The target was the protein component of bacterial ribonuclease P, the enzyme that matures the 5′ ends of transfer RNAs. Its site combined helical surface, strands and adjoining loops, with aromatic and aliphatic side chains lying among charged ones.

Target sequence: MLPKANRLQKEKEFERIFNAGRWGGGAFISLKYAKNEDGGRAKIGFMVGSKVAKSAVKRNAVKRKMREVVRLLNKKGKILGGLDIIFIAKPEILGKTYHEIEEDIKFALHKAKILK

The starting design was a helical minibinder of 89 residues: NNEEEAEDAAEEAAGGFSFNRLLARIVAGYVTRVEARIGGRISLATLEYWLEDVEKFLEHLSESPRNAELRRRARVTRRRLRRRIRALQ

A model of the two together, with the target as the first chain:
Amino acid sequence: MLPKANRLQKEKEFERIFNAGRWGGGAFISLKYAKNEDGGRAKIGFMVGSKVAKSAVKRNAVKRKMREVVRLLNKKGKILGGLDIIFIAKPEILGKTYHEIEEDIKFALHKAKILK
Amino acid sequence: NNEEEAEDAAEEAAGGFSFNRLLARIVAGYVTRVEARIGGRISLATLEYWLEDVEKFLEHLSESPRNAELRRRARVTRRRLRRRIRALQ
């Protein structure tokens, strides 16, 4: 589980990032990210919409995998501060292994110059 | 269909928020702001930023019938943006 200080939770926080941020991504995830106002720790959120799966159980399973990948990267100090980040699953993520998700997240973060 | 609406309502009743409803609201506001400004003097860089956002919003926006008009507006806006960008190149 991500530390509380690293969690995006409120709808208005997500809204700000969607309106002001930049897009990035990989093969089966998208990123939306923006500078945070105080230059502090990255706040991170995860979204899996109905286009990915109709089943809430399946959407939550995907979300848990993405969270765990990012939690470990954050624990290792690999995520640059000063930015808030939303990870958004694409339909192509269904059936991907934890390792495949890890590699795509690392690719997307590296391309966006967020991965240390 | 009503299945997506029921799922959204259940998420909100549990104290969270629906990604589908949040994104639809964001896209509606965004498209409205672009529609209001696209006829004016806008830099190529801004047009390209708007186009990327609109394209990504369409990629993630639910295809529920409740979003049909919003998706139509977004597609029209995407076409207008593409046209403006071609004219500046």

Structures were modelled, and the effect of each change on binding was computed rather than measured. Each variant was made from, and compared with, the best design so far, termed the parent sequence.

## Variant 1: E4H

E4, in the binder's first helix, hydrogen-bonded to target S50. On a first computed assessment, E4H seemed neutral for binding. The histidine made no lasting contact, suggesting that the bond was dispensable, and the parent sequence stood.

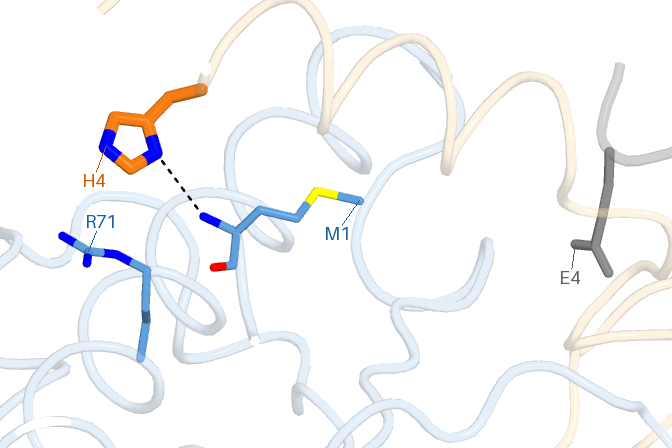
E4H near target M1 and R71, with the old binder overlaid on the new pose, the old side chain gray, the new one orange and target residues blue. The close-ups each come from a single predicted structure, whose polar contacts are dashed; only those that persist from model to model count as bonds in the text.

## Variant 2: E4Q/F17R/R33L/F57Y

Binder E4 and R33 hydrogen-bonded to target S50 and N19, respectively, while F17 lay against target E11 and F14, and F57 against W23. With E4Q/F17R/R33L/F57Y, predicted affinity fell. Q4 reached target M1 and Y57 added target F18, but R17 and L33 held no steady contact. Those losses may have outweighed the gains, although no change was isolated.

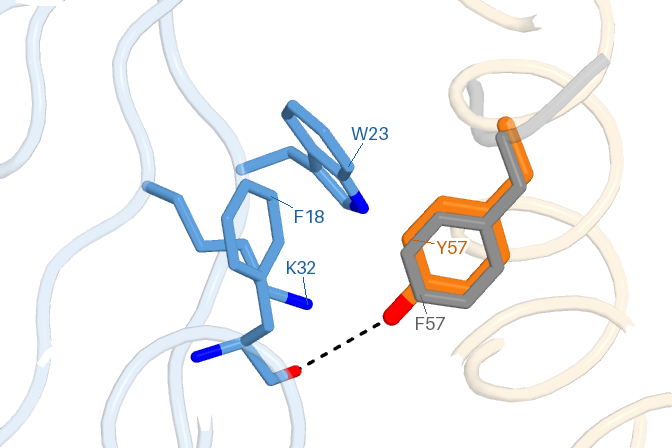
F57Y with target F18, W23 and K32.

## Variant 3: L22K

L22, in the binder's second helix, rested on target E11 and F14. Introduced here, L22K was a predicted setback for binding. The lysine kept only target E11, and binder R25 lost its salt bridge to target E15. Complementary charge apparently could not replace hydrophobic contact with F14.

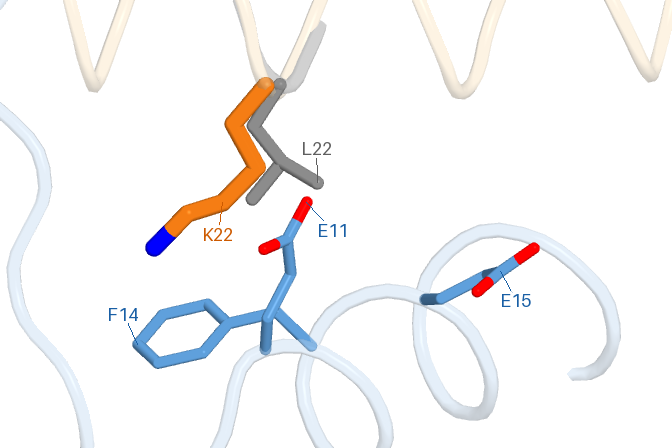
L22K with target E11, F14 and E15.

## Variant 4: L22Y/D53E/H60Q/E63M

Binder L22 touched target E11 and F14, D53 bonded to W23 and K32, H60 engaged W23, S30 and I88, and E63 paired with K51. For L22Y/D53E/H60Q/E63M, modelled binding deteriorated sharply. Y22 added hydrogen bonds to the target backbone and E53 kept its partners, but Q60 lost target I88 and M63 gave up the salt bridge. Either loss, or the bulk of tyrosine, could have contributed.

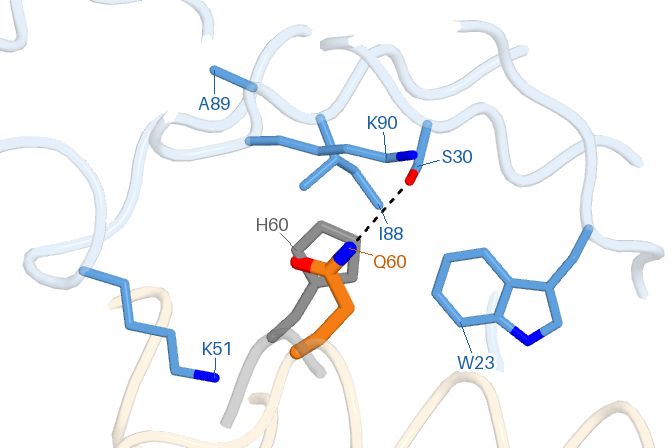
H60Q with target W23, S30, K51, I88, A89 and K90.

## Variant 5: F17I

F17, in the loop preceding the binder's second helix, contacted target E11 and F14. Set against the parent sequence, F17I was superior in predicted binding and was carried forward. Isoleucine kept both contacts and added target M47, while binder N20 gained a hydrogen bond to the backbone of target S50. The smaller, branched side chain probably let this segment seat more closely.

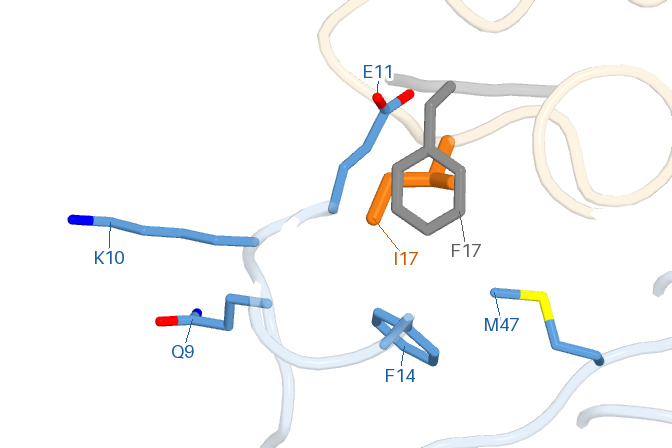
F17I with target Q9, K10, E11, F14 and M47.

## Variant 6: D53N

D53, in the binder's third helix, hydrogen-bonded to target W23 and formed a salt bridge with K32. At first pass, D53N appeared neutral for predicted binding, and it was not retained. Asparagine hydrogen-bonded to both residues, implying that polar bonding mattered more than charge.

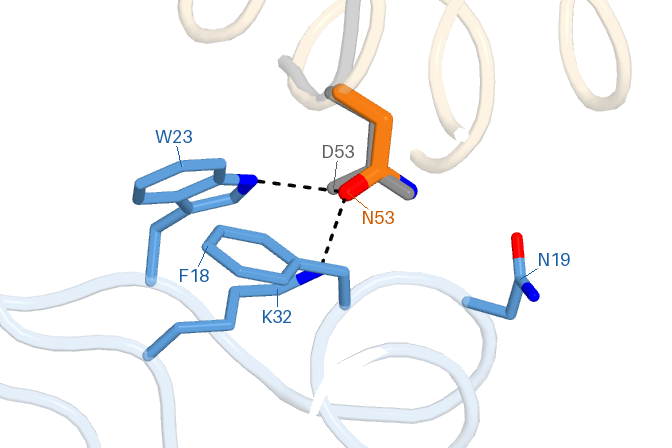
D53N with target F18, N19, W23 and K32.

## Variant 7: N1D

The binder's terminal N1 had no stable partner on the target. With N1D, computed affinity stayed about where it was, and the parent sequence was kept. The aspartate was equally unengaged, which plausibly explained the result.

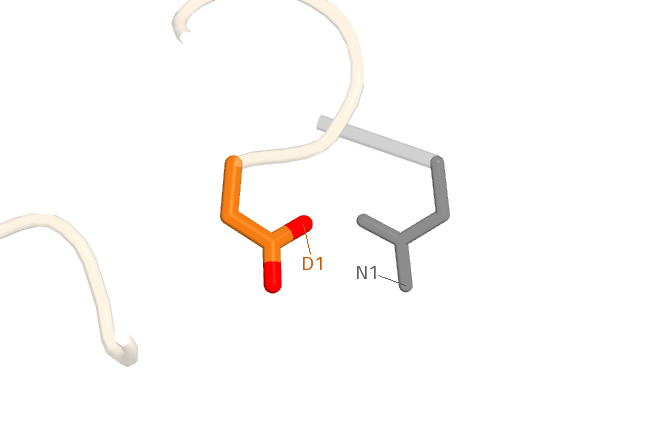
N1D, with the old binder overlaid on the new pose and no target residue close enough to draw.

## Variant 8: I26P

Binder I26, in the second helix, lay against target E15 and F18. Introducing I26P was a major setback for predicted binding. Proline touched the same residues, but binder N20 lost its hydrogen bonds to target S50. Lacking an amide hydrogen, proline probably distorted the helix that positioned these contacts.

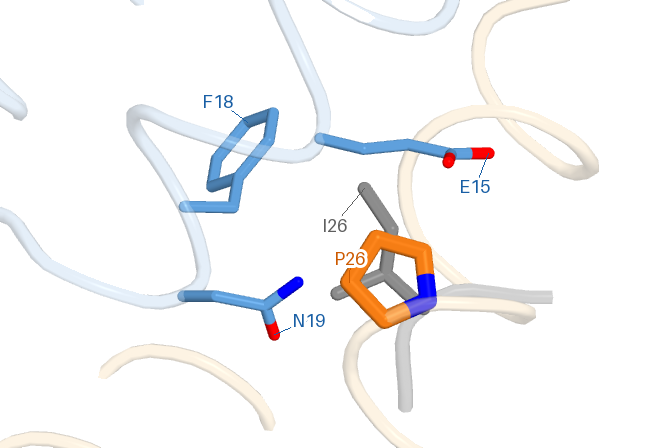
I26P with target E15, F18 and N19.

## Variant 9: E7M/L22W/Y49T/S62M

Binder E7 paired with target R59, L22 contacted F14 and E15, Y49 hydrogen-bonded to the backbone of N19, A20 and G21, and S62 grazed S50 and K51. For E7M/L22W/Y49T/S62M, binding was expected to deteriorate greatly. The pose shifted, with M7 meeting target M1, R7 and R67, W22 spreading across the target helix to M47, and M62 settling on S50 and K51. T49 lost contact. Crowding by tryptophan and loss of the tyrosine's bonds were plausible but inseparable causes.

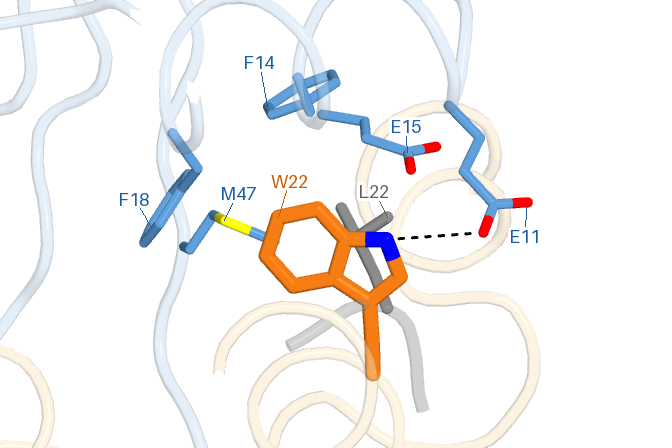
L22W with target E11, F14, E15, F18 and M47.

## Variant 10: I42R

I42 occupied a binder loop without persistent target contact. Compared with the parent sequence, I42R was practically indistinguishable in modelled binding and was not adopted. Arginine also found no partner, consistent with a position outside the interface.

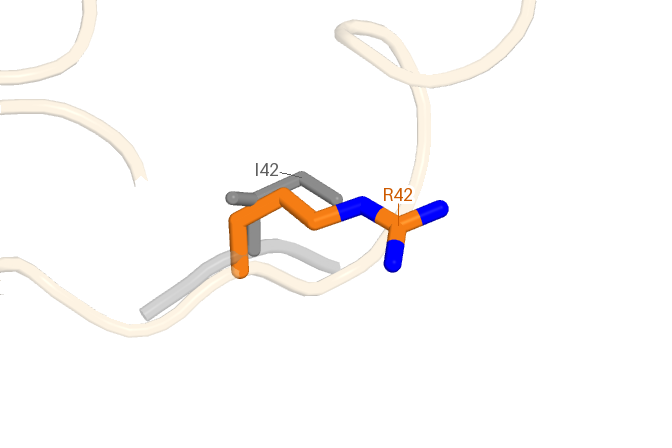
I42R, with no target residue close enough to draw.

## Variant 11: D53M

Binder D53 made polar bonds to target W23 and K32. On computed assessment, D53M seemed to hurt binding. Methionine lay against both residues but bonded to neither. Since asparagine had been tolerated, the likely cost was lost hydrogen bonding rather than lost charge.

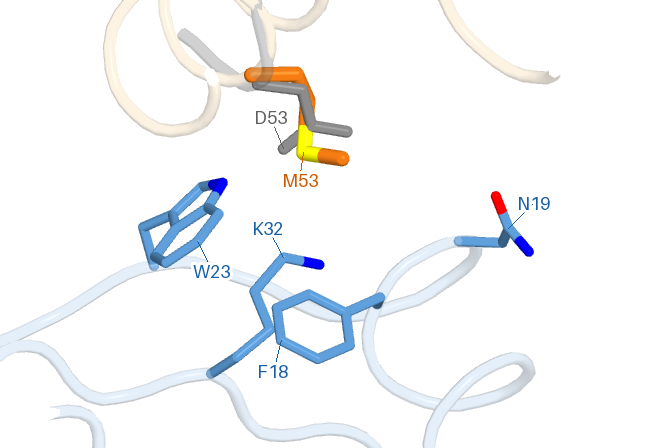
D53M with target F18, N19, W23 and K32.

## Variant 12: H60D

H60, ending the binder's third helix, rested on target W23 and I88 and hydrogen-bonded to S30. With H60D, predicted affinity fell. Aspartate only brushed target W23, K51 and I88, and binder E59 lost its salt bridge to target K90. A short carboxylate probably could not reproduce the ring's combination of packing and hydrogen bonding.

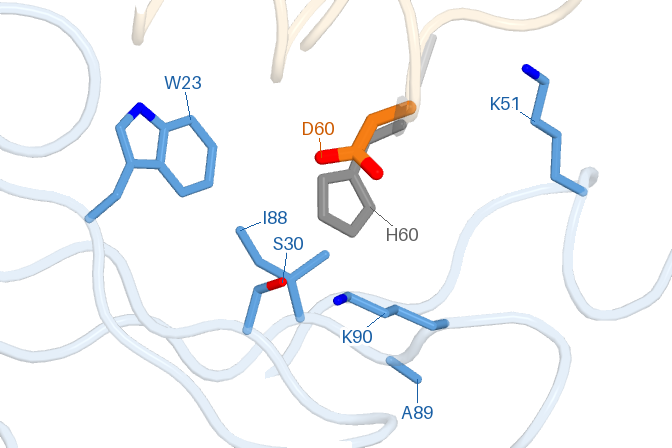
H60D with target W23, S30, K51, I88, A89 and K90.

## Variant 13: N1D/E7A/D53N/N67Y

Binder E7 paired with target R59 and D53 bonded to W23 and K32, whereas N1 and N67 had no regular partners. Introduced together, N1D/E7A/D53N/N67Y improved predicted binding and gave the new parent sequence. D1 formed a salt bridge with target K54, A7 scarcely reached R59, N53 hydrogen-bonded to W23 and K32, and Y67 remained unengaged. The backbones of binder L58 and L61 gained hydrogen bonds to target K51. As N1D and D53N had each been neutral alone, the gain presumably involved E7A, N67Y or the combination.

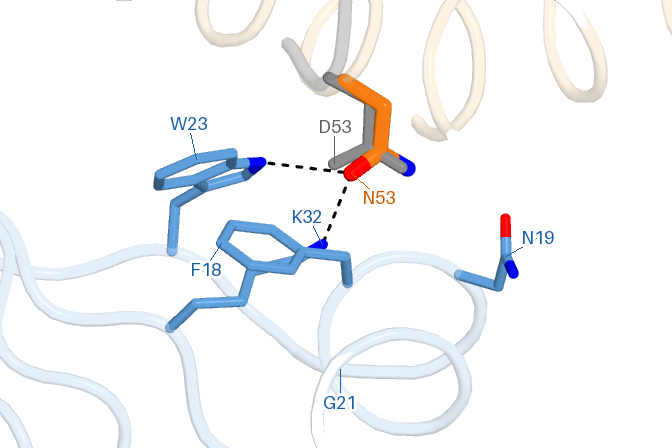
D53N with target F18, N19, G21, W23 and K32.

## Variant 14: E4Y/L22F/N53F/S62L

Binder E4 hydrogen-bonded to target S50, L22 contacted F14, N53 bonded to W23 and K32, and S62 skimmed S50. For E4Y/L22F/N53F/S62L, computed binding deteriorated markedly. Y4 lay on target S50 and K54, F22 covered a wider patch including F18 and M47, and L62 met K51. F53 kept its neighbours without hydrogen bonds. Broader packing apparently failed to offset the lost polar bonds, though no single change could be blamed.

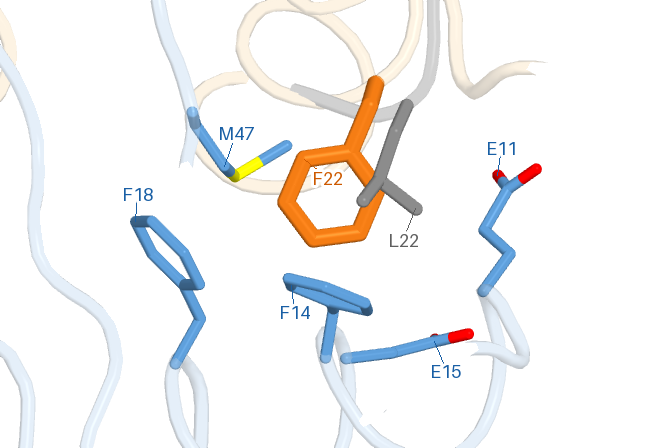
L22F with target E11, F14, E15, F18 and M47.

## Variant 15: L61A

L61, in a binder loop, hydrogen-bonded through its backbone to target K51. Against the parent sequence, L61A showed similar predicted binding and was not kept. Alanine only grazed K51, while binder D8 gained a salt bridge to target R59. The backbone bond was presumably minor or compensated.

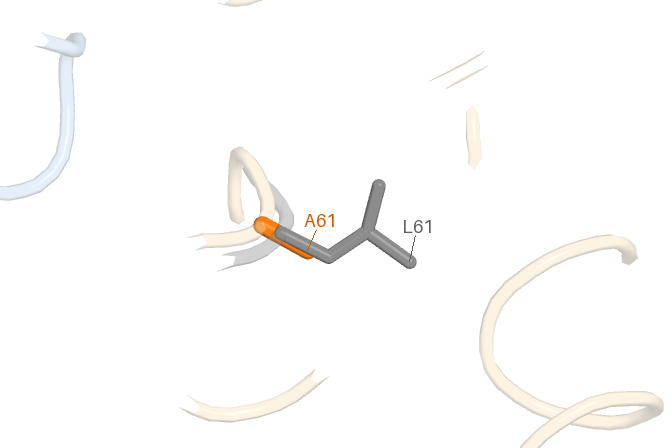
L61A, with no target residue close enough to draw.

## Variant 16: L23K

Binder L23, in the second helix, made only glancing contact with target F18. In the prediction, L23K seemed to hurt binding severely. Lysine reached target M47, but binder I17 lost that residue, and binder F19 lost target G49 and I88. A charge amid this hydrophobic cluster probably disrupted its neighbours' packing.

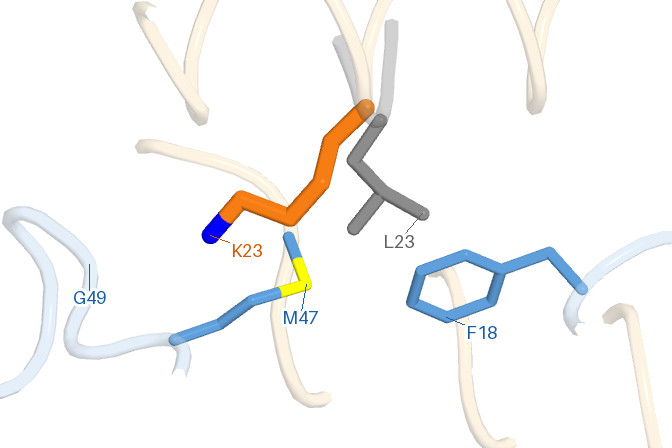
L23K with target F18, M47 and G49.

## Variant 17: L58F

L58, in the binder's third helix, made a backbone hydrogen bond to target K51. With L58F, expected affinity remained about level, and the parent sequence stood. Phenylalanine preserved the bond, which likely depended little on the side chain.

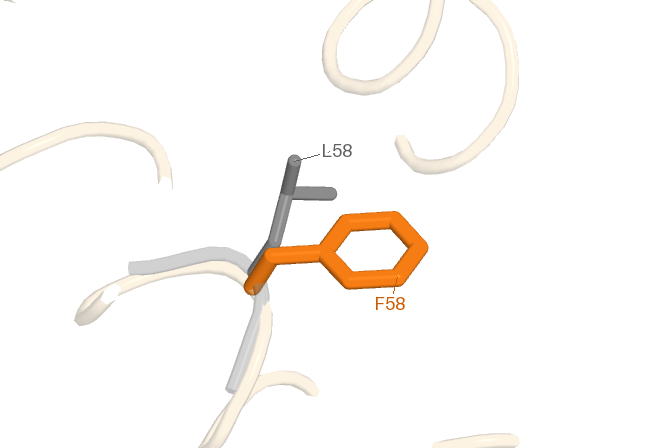
L58F, with no target residue close enough to draw.

## Variant 18: E4R/N20R/L22E/R33K

Binder E4 and N20 hydrogen-bonded to target S50, L22 rested on F14, and R33 bonded to N19. Introduced jointly, E4R/N20R/L22E/R33K was a large predicted setback for binding. R4 and K33 lost steady contact, R20 approached target R59, and E22 lay against target E11. Like-charge repulsion and the lost contacts probably both contributed, in unknown shares.

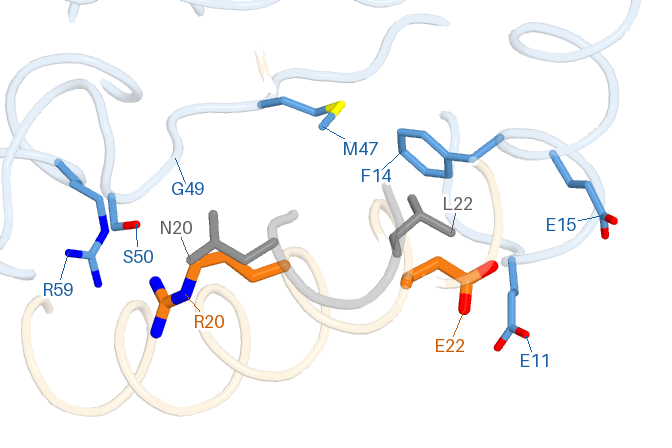
L22E and N20R with target E11, F14, E15, M47, G49, S50 and R59.

## The resulting design

The best design was variant 13, which carried N1D/E7A/F17I/D53N/N67Y relative to the start. It was predicted to bind far better than the starting design, and its interface was modelled with confidence.

Final sequence: DNEEEAADAAEEAAGGISFNRLLARIVAGYVTRVEARIGGRISLATLEYWLENVEKFLEHLSESPRYAELRRRARVTRRRLRRRIRALQ

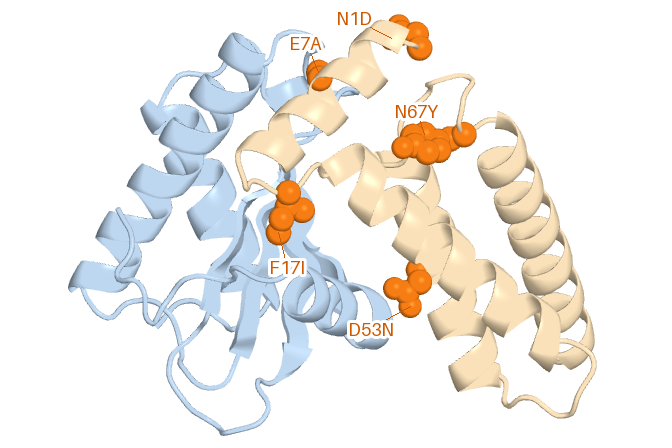
The final complex, with the target pale blue, the binder pale orange and side chains differing from the start as orange spheres.

The predictions favored a hydrophobic binder face, formed by I17, F19, L22 and I26, over target F14, F18, M47 and I88. Isoleucine suited position 17 better than phenylalanine. Every variant replacing L22 fared worse, although only lysine was tested alone, and L23 appeared to support the cluster despite little direct contact.

Around target W23, they favored a short hydrogen-bonding side chain at binder position 53, either aspartate or asparagine, and histidine at 60. Binder N20, R33 and Y49 supplied surrounding hydrogen bonds, and R25 and E63 supplied salt bridges, though none was changed alone. Positions 1, 4, 42, 58 and 61 tolerated the single changes tried. The predictions argued against lysine at 22 or 23, proline at 26, nonpolar residues at 53 and aspartate at 60, and, less certainly, against aromatic bulk at 22 and charges at 20 or 22 that faced like charges on the target.